The target is a DUF4189 domain-containing protein from Legionella.

Target sequence: MHLSKGIPALFLTLWISSPHAAIDMVVWQCNSRDLTEKNFMAYSSSEWSSMRNAMTLCKKESKRPRTCRVTREDCDALVNGQSIRPWWQCKAMDSLGYIWIGSYFRVADNAILEAKERCYSFSAVPATCFTSFFTCKKLGPF

Starting minibinder sequence: HLNLTPAQLRRLATNLLRMVAGDDPELEAALERAEGLSDKEAARVALEALRRVVEENPGDDPRFEAYVDAMERALERVEAAE

Predicted starting complex, target first:
Amino acid sequence: MHLSKGIPALFLTLWISSPHAAIDMVVWQCNSRDLTEKNFMAYSSSEWSSMRNAMTLCKKESKRPRTCRVTREDCDALVNGQSIRPWWQCKAMDSLGYIWIGSYFRVADNAILEAKERCYSFSAVPATCFTSFFTCKKLGPF
Amino acid sequence: HLNLTPAQLRRLATNLLRMVAGDDPELEAALERAEGLSDKEAARVALEALRRVVEENPGDDPRFEAYVDAMERALERVEAAE
């Protein structure tokens, strides 16, 4: 606003302090699953429509359509193409004090399990492998 | 019946604390403080920090609490063996 366009510094501050350069594009993504754990993914502008679309796709494509399920926990919002849900990474330790760091997961319980399985795979004393939610860190989608 | 040496207990307690500390500055400070202490004193500092994690999150993870309980009992045995 170095030009005399008549908009005071307050208007420039509003534009500069905005967390985005344009309108955020929000798209909902939902997974429906059947009994065999096959995924049927759909997108929509709303969570409900995305859940309905995922369920419809599951019932259309599944060999076991009566087993199709979707919940709000199976949904994520994508803001400008980026998931807003965090990733989780957890750790495990054996009784000798060795630590294994797991991979990234969308659900903390899965991150916990994988860290423990890594400890099971590499520890000299796998029966002593221990992990906890307290070992986990939340990592942003970006 | 003492199964852990002070050095083994220090290793377990400080490594468990390191595993749960993340970026928490109070827990990281406890780890740094423990580095300069004897094995028994370092184990005590680490277990006090781990006990605070348990107390601030009651019932969140009973297995973690049980693990901390077990190490605290081991510290008591090590200190009492004097």
């Amino acid at each position: 606003m170095h030009l005399s366009k008549g908009i005071p510094a307050l208007f420039l501050t509003l534009w500069i302090s905005s967390p985005h350069a344009a309108i955020d594009m929000v798209v909902w993504q939902c997974n429906s699953r059947d009994l065999t754990e096959k995924n049927f993914m759909a997108y929509s502008s709303s969570e409900w429509s995305s859940m309905r679309n995922a369920m419809t796709l599951c019932k259309k494509e599944s060999k076991r359509p009566r087993t199709c399920r979707v919940t709000r926990e199976d949904c994520d919002a994508l803001v400008n193409g980026q998931s807003i849900r965090p990733w989780w990474q957890c750790k495990a330790m054996d009784s000798l004090g060795y630590i294994w760091i797991g991979s990234y997961f969308r659900v903390a319980d899965n991150a916990i399990l994988e860290a423990k399985e890594r400890c099971y795979s590499f520890s000299a004393v796998p029966a002593t492998c221990f992990t906890s939610f307290f070992t986990c860190k939340k990592l942003g989608p970006f | 019946h003492l199964n852990l040496t002070p050095a083994q207990l220090r290793r377990l307690a400080t490594n468990l604390l390191r595993m749960v500390a993340g970026d928490d500055p109070e827990l990281e400070a406890a780890l740094e403080r423990a580095e300069g202490l004897s094995d028994k004193e370092a184990a005590r500092v680490a277990l006090e920090a781990l006990r605070r994690v348990v107390e601030e999150n009651p019932g969140d993870d009973p297995r973690f609490e049980a693990y901390v309980d077990a190490m605290e009992r081991a510290l008591e045995r090590v200190e009492a063996a004097e």

All structures and binding effects here are computed estimates that only experiments could confirm.

## Variant 1

What does N15Q + D60K + R63L do to the starting binder? Its Asn15, in helix 1, hydrogen-bonds to the target's Gly97 backbone and touches Ile99. Its loop residue Asp60 rests against target Phe134, and Arg63, in helix 4, sits near the like-charged target Lys116.

Computed binding goes up, making this variant the current lead. Gln15 keeps the old contacts and also packs against Gly97, Lys60 still meets Phe134, and Leu63 grazes target Phe130. Relief of charge repulsion may contribute, though no replacement is tested alone.

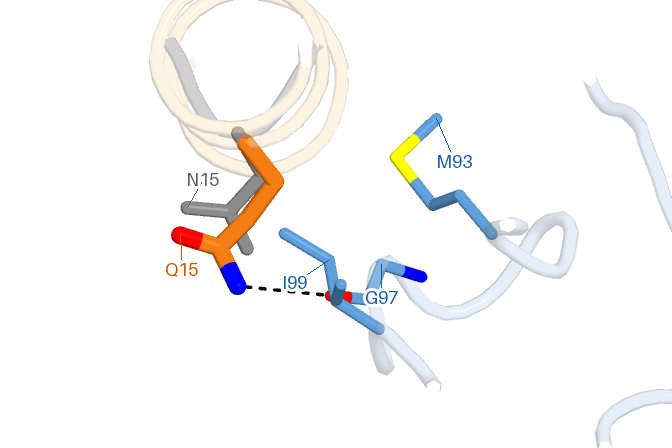
N15Q beside target Met93, Gly97 and Ile99, with the old side chain gray, the new one orange and target residues blue. These views use one predicted model apiece and draw its polar contacts as dashes; the text counts only contacts that most of the models share.

## Variant 2

How does L12M + R33E + V78I fare? Binder Leu12 lies against target Ser95, while Arg33 in helix 2 and Val78 in helix 4 have no lasting target contact.

The set is predicted to be neutral and is not kept. Met12 offers Ser95 a similar nonpolar surface, and the other replacements stay off the interface.

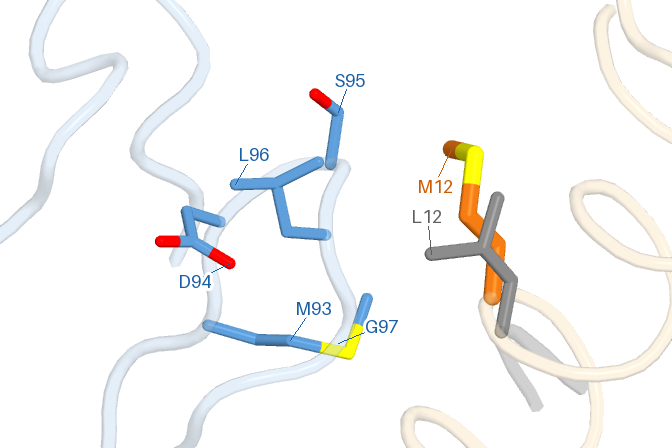
L12M beside the target stretch from Met93 to Gly97.

## Variant 3

What happens with R11W + N57L + F64V? Binder Arg11 hydrogen-bonds to the target's Leu96 backbone and touches Gly97. Loop residue Asn57 meets target Phe134, and Phe64, in helix 4, covers target Phe130, Ser132 and Phe134.

Computed binding goes down sharply, so the current lead stands. Trp11 and Leu57 preserve their contacts, but Val64 loses its hold on the target. Helix 1 contacts also rearrange, with binder Val20 leaving target Phe134 and Thr135. Valine is probably too small to replace an aromatic ring here.

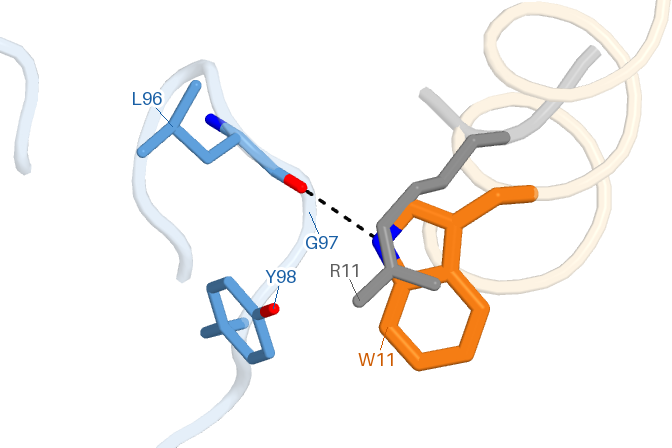
R11W near target Leu96, Gly97 and Tyr98.

## Variant 4

What about Q15R + M19R + F64M? Binder Gln15 bonds to the target's Gly97 backbone, and Phe64 covers the patch around target Phe134. Binder Met19, in helix 1, nestles among target Lys91, Ala92, Met93, Ile99 and Thr135.

This is predicted to be severely damaging and is dropped. No reliable bound arrangement emerges, so the new contacts are unknown. Putting charged arginine into Met19's largely nonpolar site is one plausible cause.

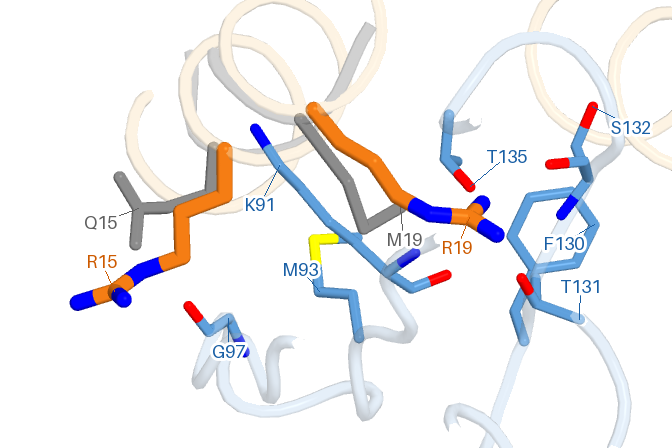
M19R and Q15R, overlaid on the earlier pose, near target Lys91, Met93, Gly97 and Thr135.

## Variant 5

What is the effect of L16I + F64W? Binder Leu16 lies against target Met93 and Phe130, and Phe64 shares Phe130 while reaching target Phe134.

The pair is predicted to impair binding greatly and is discarded. The complex cannot be modelled with confidence. Both replacements remain hydrophobic, which suggests that shape matters: isoleucine branches nearer the backbone, and tryptophan needs more room.

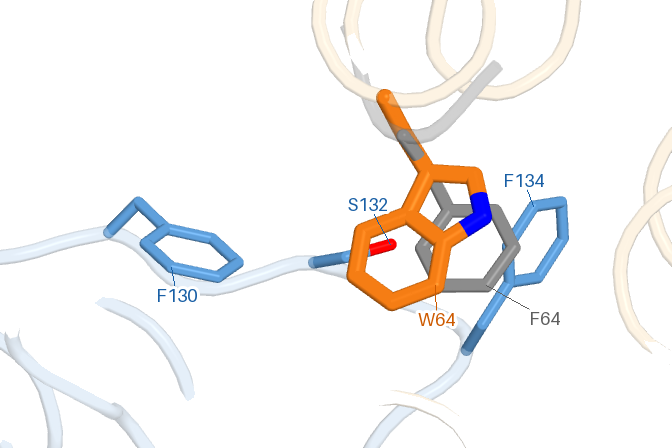
F64W with target Phe130, Ser132 and Phe134.

## Variant 6

Where does Q15L + V53I lead? Binder Gln15 contacts target Gly97 and Ile99, and Val53, in helix 3, touches target Phe134.

The variant is computed to be highly unfavorable and is set aside, with its position on the target uncertain. Leucine cannot donate a side-chain hydrogen bond to Gly97, and isoleucine may crowd Phe134. Either could be responsible.

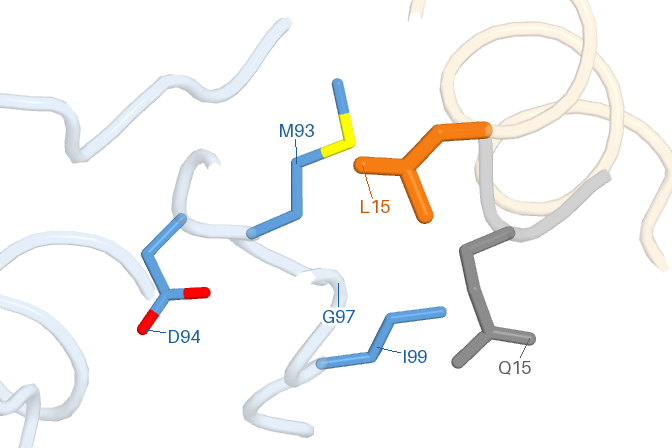
Q15L near target Met93, Asp94, Gly97 and Ile99.

## Variant 7

How does the binder respond to M19R + F64R? Its Met19 sits against the target strand carrying Met93, and its Phe64 against target Phe130 and Phe134.

The predicted effect is strongly deleterious, leaving the current lead in place. No dependable binding mode is found. Burying positive charges on these nonpolar surfaces would likely cost favorable interactions with water.

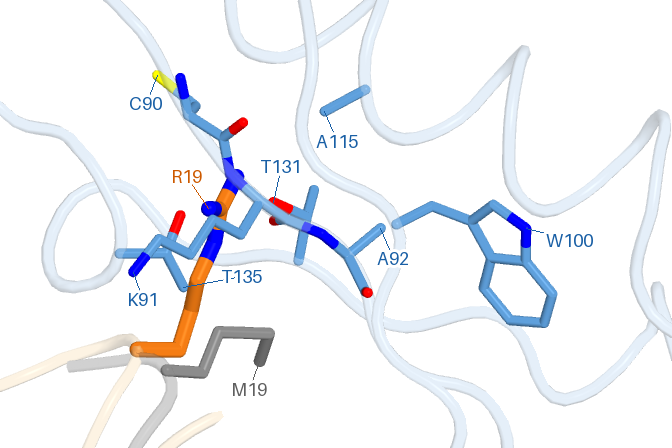
M19R, overlaid on the earlier pose, near target Lys91, Ala92, Trp100 and Thr135.

## Variant 8

What follows from Q15N + K40A + L63E? Binder Gln15 bonds to target Gly97, Leu63 only brushes target Phe130, and Lys40, in helix 3, has no stable target contact.

The changes are predicted to be tolerated, without a gain, and are not adopted. Asn15 retains the hydrogen bond and Glu63 still brushes Phe130, although binder Leu16 loses target Met93 and binder Val20 loses target Thr135. Either amide seems to serve at position 15, and position 63 apparently need not be hydrophobic.

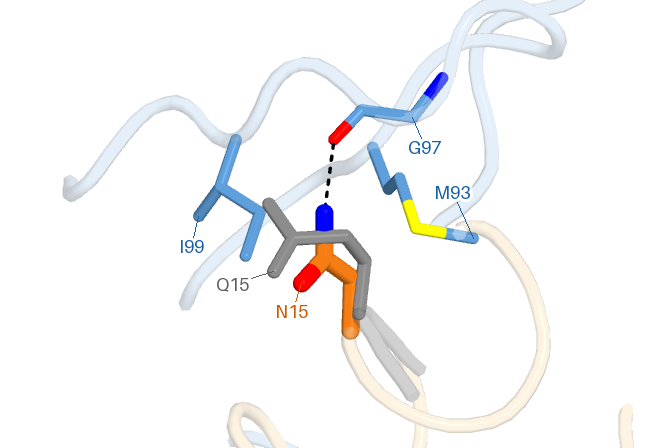
Q15N beside target Met93, Gly97 and Ile99.

## Variant 9

What does R11N + R18K + V20L bring? In binder helix 1, Arg11 contacts target Leu96 and Gly97, Arg18 skims target Lys91, and Val20 meets target Phe134 and Thr135.

Computed binding goes down, and the variant is passed over. Asn11 keeps the bond to the Leu96 backbone but no longer packs against Gly97, while Lys18 and Leu20 keep their predecessors' partners. That lost packing or a tighter squeeze at position 20 might explain the decline.

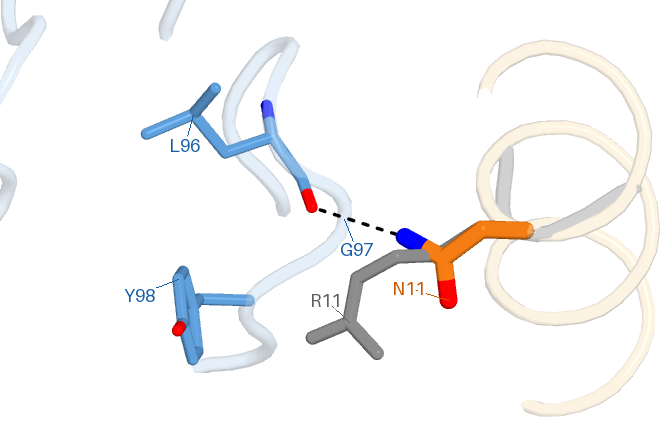
R11N near target Leu96, Gly97 and Tyr98.

## Variant 10

What comes of L16I + M19R + F64M? Binder Leu16 and Met19 both touch target Met93, while Leu16 and Phe64 both touch target Phe130.

The combination is predicted to impair binding severely and is rejected. It yields no trustworthy pose. Reshaping or charging these neighbors probably disrupts a shared hydrophobic surface, though their separate effects are unknown.

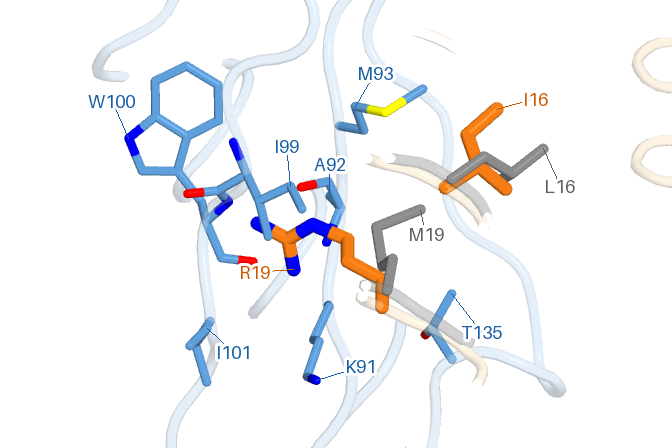
M19R and L16I, overlaid on the earlier pose, near target Lys91, Met93, Ile99 and Thr135.

## Variant 11

How does D61E + L63F compare? Binder loop residue Asp61 hydrogen-bonds to target Ser132 and rests on Phe134, while binder Leu63 lies at the fringe of target Phe130.

Computed binding is essentially unchanged, so the current lead stays. Glu61 keeps those contacts and adds packing and a backbone hydrogen bond with target Phe133, but binder Lys60 loses Phe134. The gains and loss may cancel, and Phe63 still only skims Phe130.

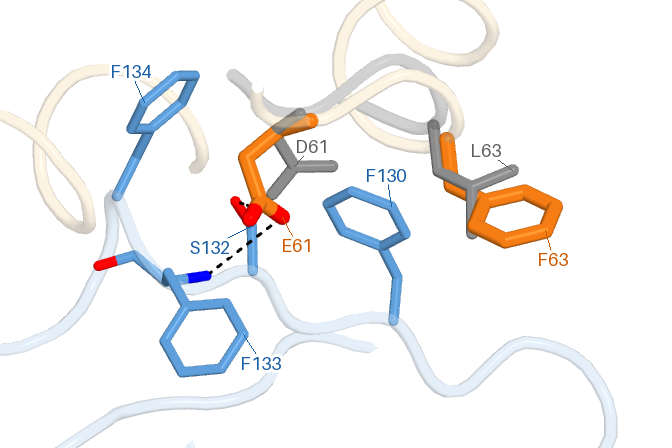
D61E and L63F beside target Phe130, Ser132, Phe133 and Phe134.

## Variant 12

What results from R18P + V20F + N57Y? Binder Arg18 lightly touches target Lys91, while Val20 and Asn57 both border target Phe134.

This is computed to be very unfavorable and goes no further. Its placement on the target is unresolved. Proline may distort helix 1, and the added rings may overfill the space around Phe134.

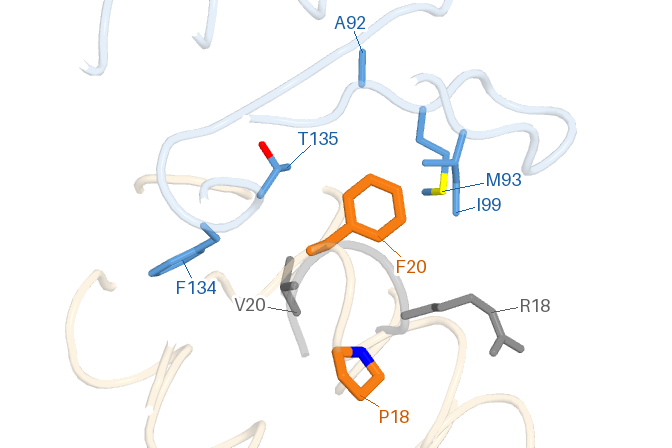
V20F and R18P near target Met93, Ile99, Phe134 and Thr135.

## Variant 13

What does R11L + L63I + F64I do? Binder Arg11 bonds to the target's Leu96 backbone, Leu63 grazes target Phe130, and Phe64 spans target Phe130, Ser132 and Phe134.

Computed binding falls steeply, and the current lead is retained. Leu11 loses the hydrogen bond, Ile63 stays marginal, and Ile64 no longer reaches Phe130. Binder Met19 gains Phe130, but helix 1 loses contacts with target Ser95, Met93 and Ile99. The interface appears to loosen at several points.

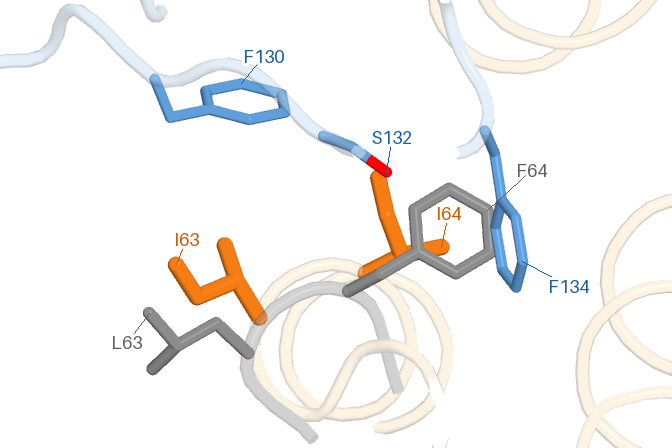
F64I and L63I with target Phe130, Ser132 and Phe134.

## Variant 14

What happens with L4V + L12M + D69R? Binder Leu12 touches target Ser95, whereas Leu4 in the opening loop and Asp69 in helix 4 make no persistent target contact.

The set is predicted to be beneficial and becomes the current lead. Met12 still meets Ser95, and Val4 and Arg69 remain off the interface, so contacts do not explain the gain. Since L12M was also part of a neutral variant, the other replacements may be acting indirectly.

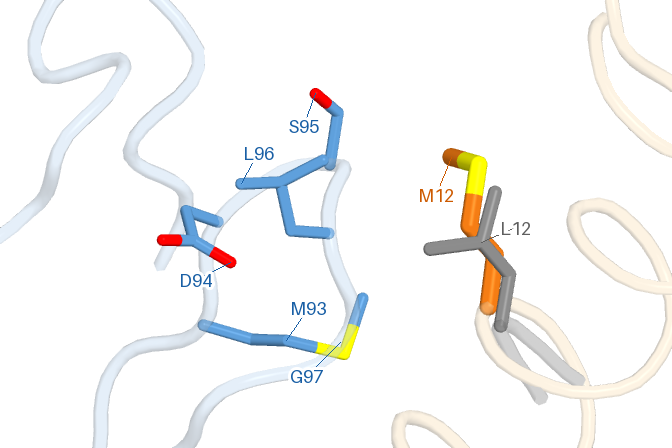
L12M alongside target Met93, Asp94, Ser95, Leu96 and Gly97.

## Variant 15

How does V20I + E28R + L50D turn out? Binder Val20 touches target Phe134 and Thr135, while Glu28 in helix 2 and Leu50 in helix 3 have no regular target partner.

The variant is predicted to be deleterious and is not kept. Ile20 has the same partners, and the others gain none. Extra bulk at position 20 may fit poorly, or aspartate at 50 may unsettle the binder's own fold.

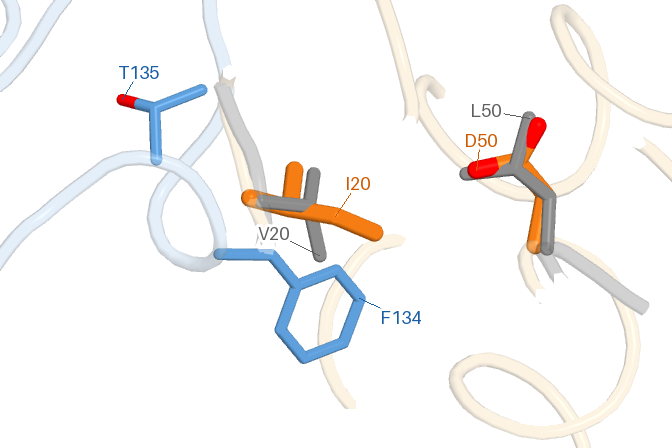
V20I and L50D, shown with target Phe134 and Thr135.

## Variant 16

What about M12L + Q15M + L16K? Along binder helix 1, Met12 touches target Ser95, Gln15 bonds to target Gly97, and Leu16 lies against target Met93 and Phe130.

The predicted damage is large, and the current lead holds. No convincing complex is obtained. Leu12 was present in earlier leads, so suspicion falls on the lost amide at 15 and the charge placed against nonpolar residues at 16.

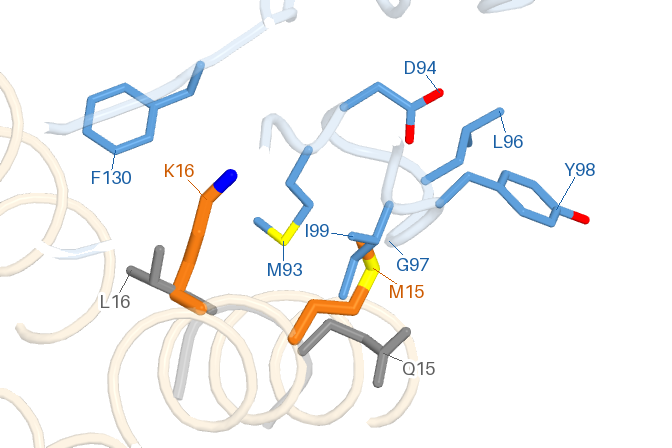
Q15M and L16K, overlaid on the earlier pose, near target Met93, Gly97, Ile99 and Phe130.

## Variant 17

What is the effect of K40V + M71L? Neither binder Lys40, in helix 3, nor Met71, in helix 4, is in sustained contact with the target.

The pair is predicted to improve binding and is carried forward as the current lead. Both new residues stay off the interface. However, binder Asp61 gains packing with target Phe133 and a hydrogen bond to the Phe134 backbone, while binder Phe64 loses target Ser132. Altered packing within the binder may seat the loop better.

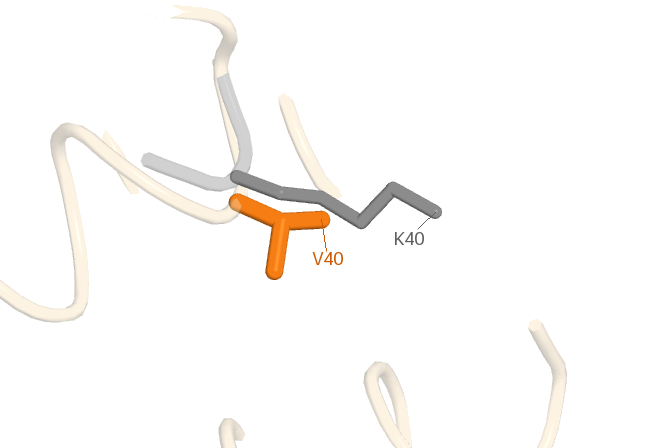
K40V, with no target residue close enough to be drawn.

## Variant 18

What does D61N + Y67E change? Binder Asp61 now hydrogen-bonds to target Ser132 and the backbones of Phe133 and Phe134. Binder Tyr67, in helix 4, lies against target Met93 and Phe130.

Computed binding goes down drastically, and the variant is dropped. No bound pose is well supported. Asparagine may accept those hydrogen bonds less well than a carboxylate, while glutamate trades an aromatic surface for a charge.

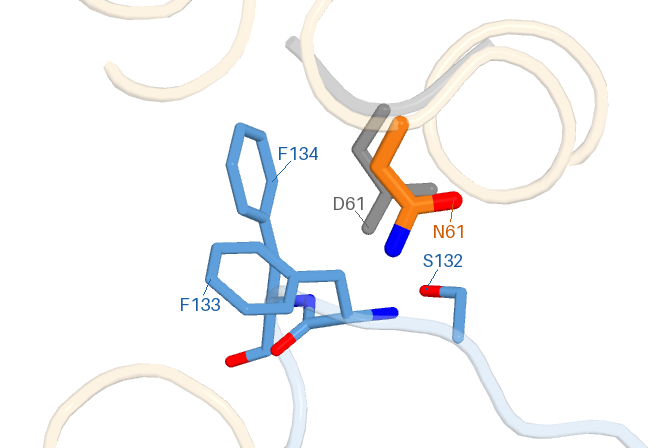
D61N, overlaid on the earlier pose, beside target Ser132, Phe133 and Phe134.

## The resulting design

Which design is best overall? It is variant 17, carrying L4V + L12M + N15Q + K40V + D60K + R63L + D69R + M71L. Its predicted binding is far better than the starting design's, and its interface is modelled with confidence.

Final sequence: HLNVTPAQLRRMATQLLRMVAGDDPELEAALERAEGLSDVEAARVALEALRRVVEENPGKDPLFEAYVRALERALERVEAAE

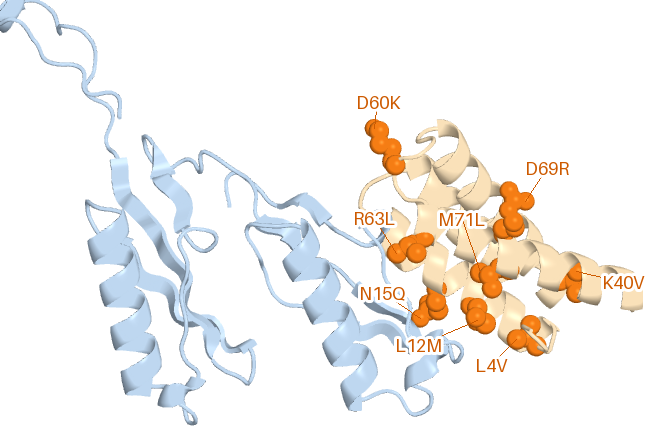
The final complex, with the target pale blue, the binder pale orange and side chains that differ from the start as orange spheres.

What does this target want from a binder? The predictions favor a closely fitted hydrophobic center: binder Leu16 and Tyr67 against target Met93 and Phe130, Met19 against the target's Lys91 to Met93 stretch, Ile99 and Thr135, and Phe64 against target Phe134. Binder Val20, Val53, Asn57 and Lys60 also surround Phe134, with small valines preferred at 20 and 53.

At the edges, they favor polar partners for the target's backbone: an amide at binder position 15 for Gly97, and a carboxylate at 61 for Ser132 and the backbone beside it. Binder Gln8 also bonds to the target's Ser95 backbone in the final model. Position 12 accepts leucine or methionine, and position 63 tolerates leucine, glutamate or phenylalanine.

The predictions disfavor charges at binder positions 16, 19, 64 and 67, added bulk around target Phe134, and proline within helix 1. Every variant that replaces Phe64 fares far worse. Because replacements always come in groups, these preferences for individual positions remain inferences.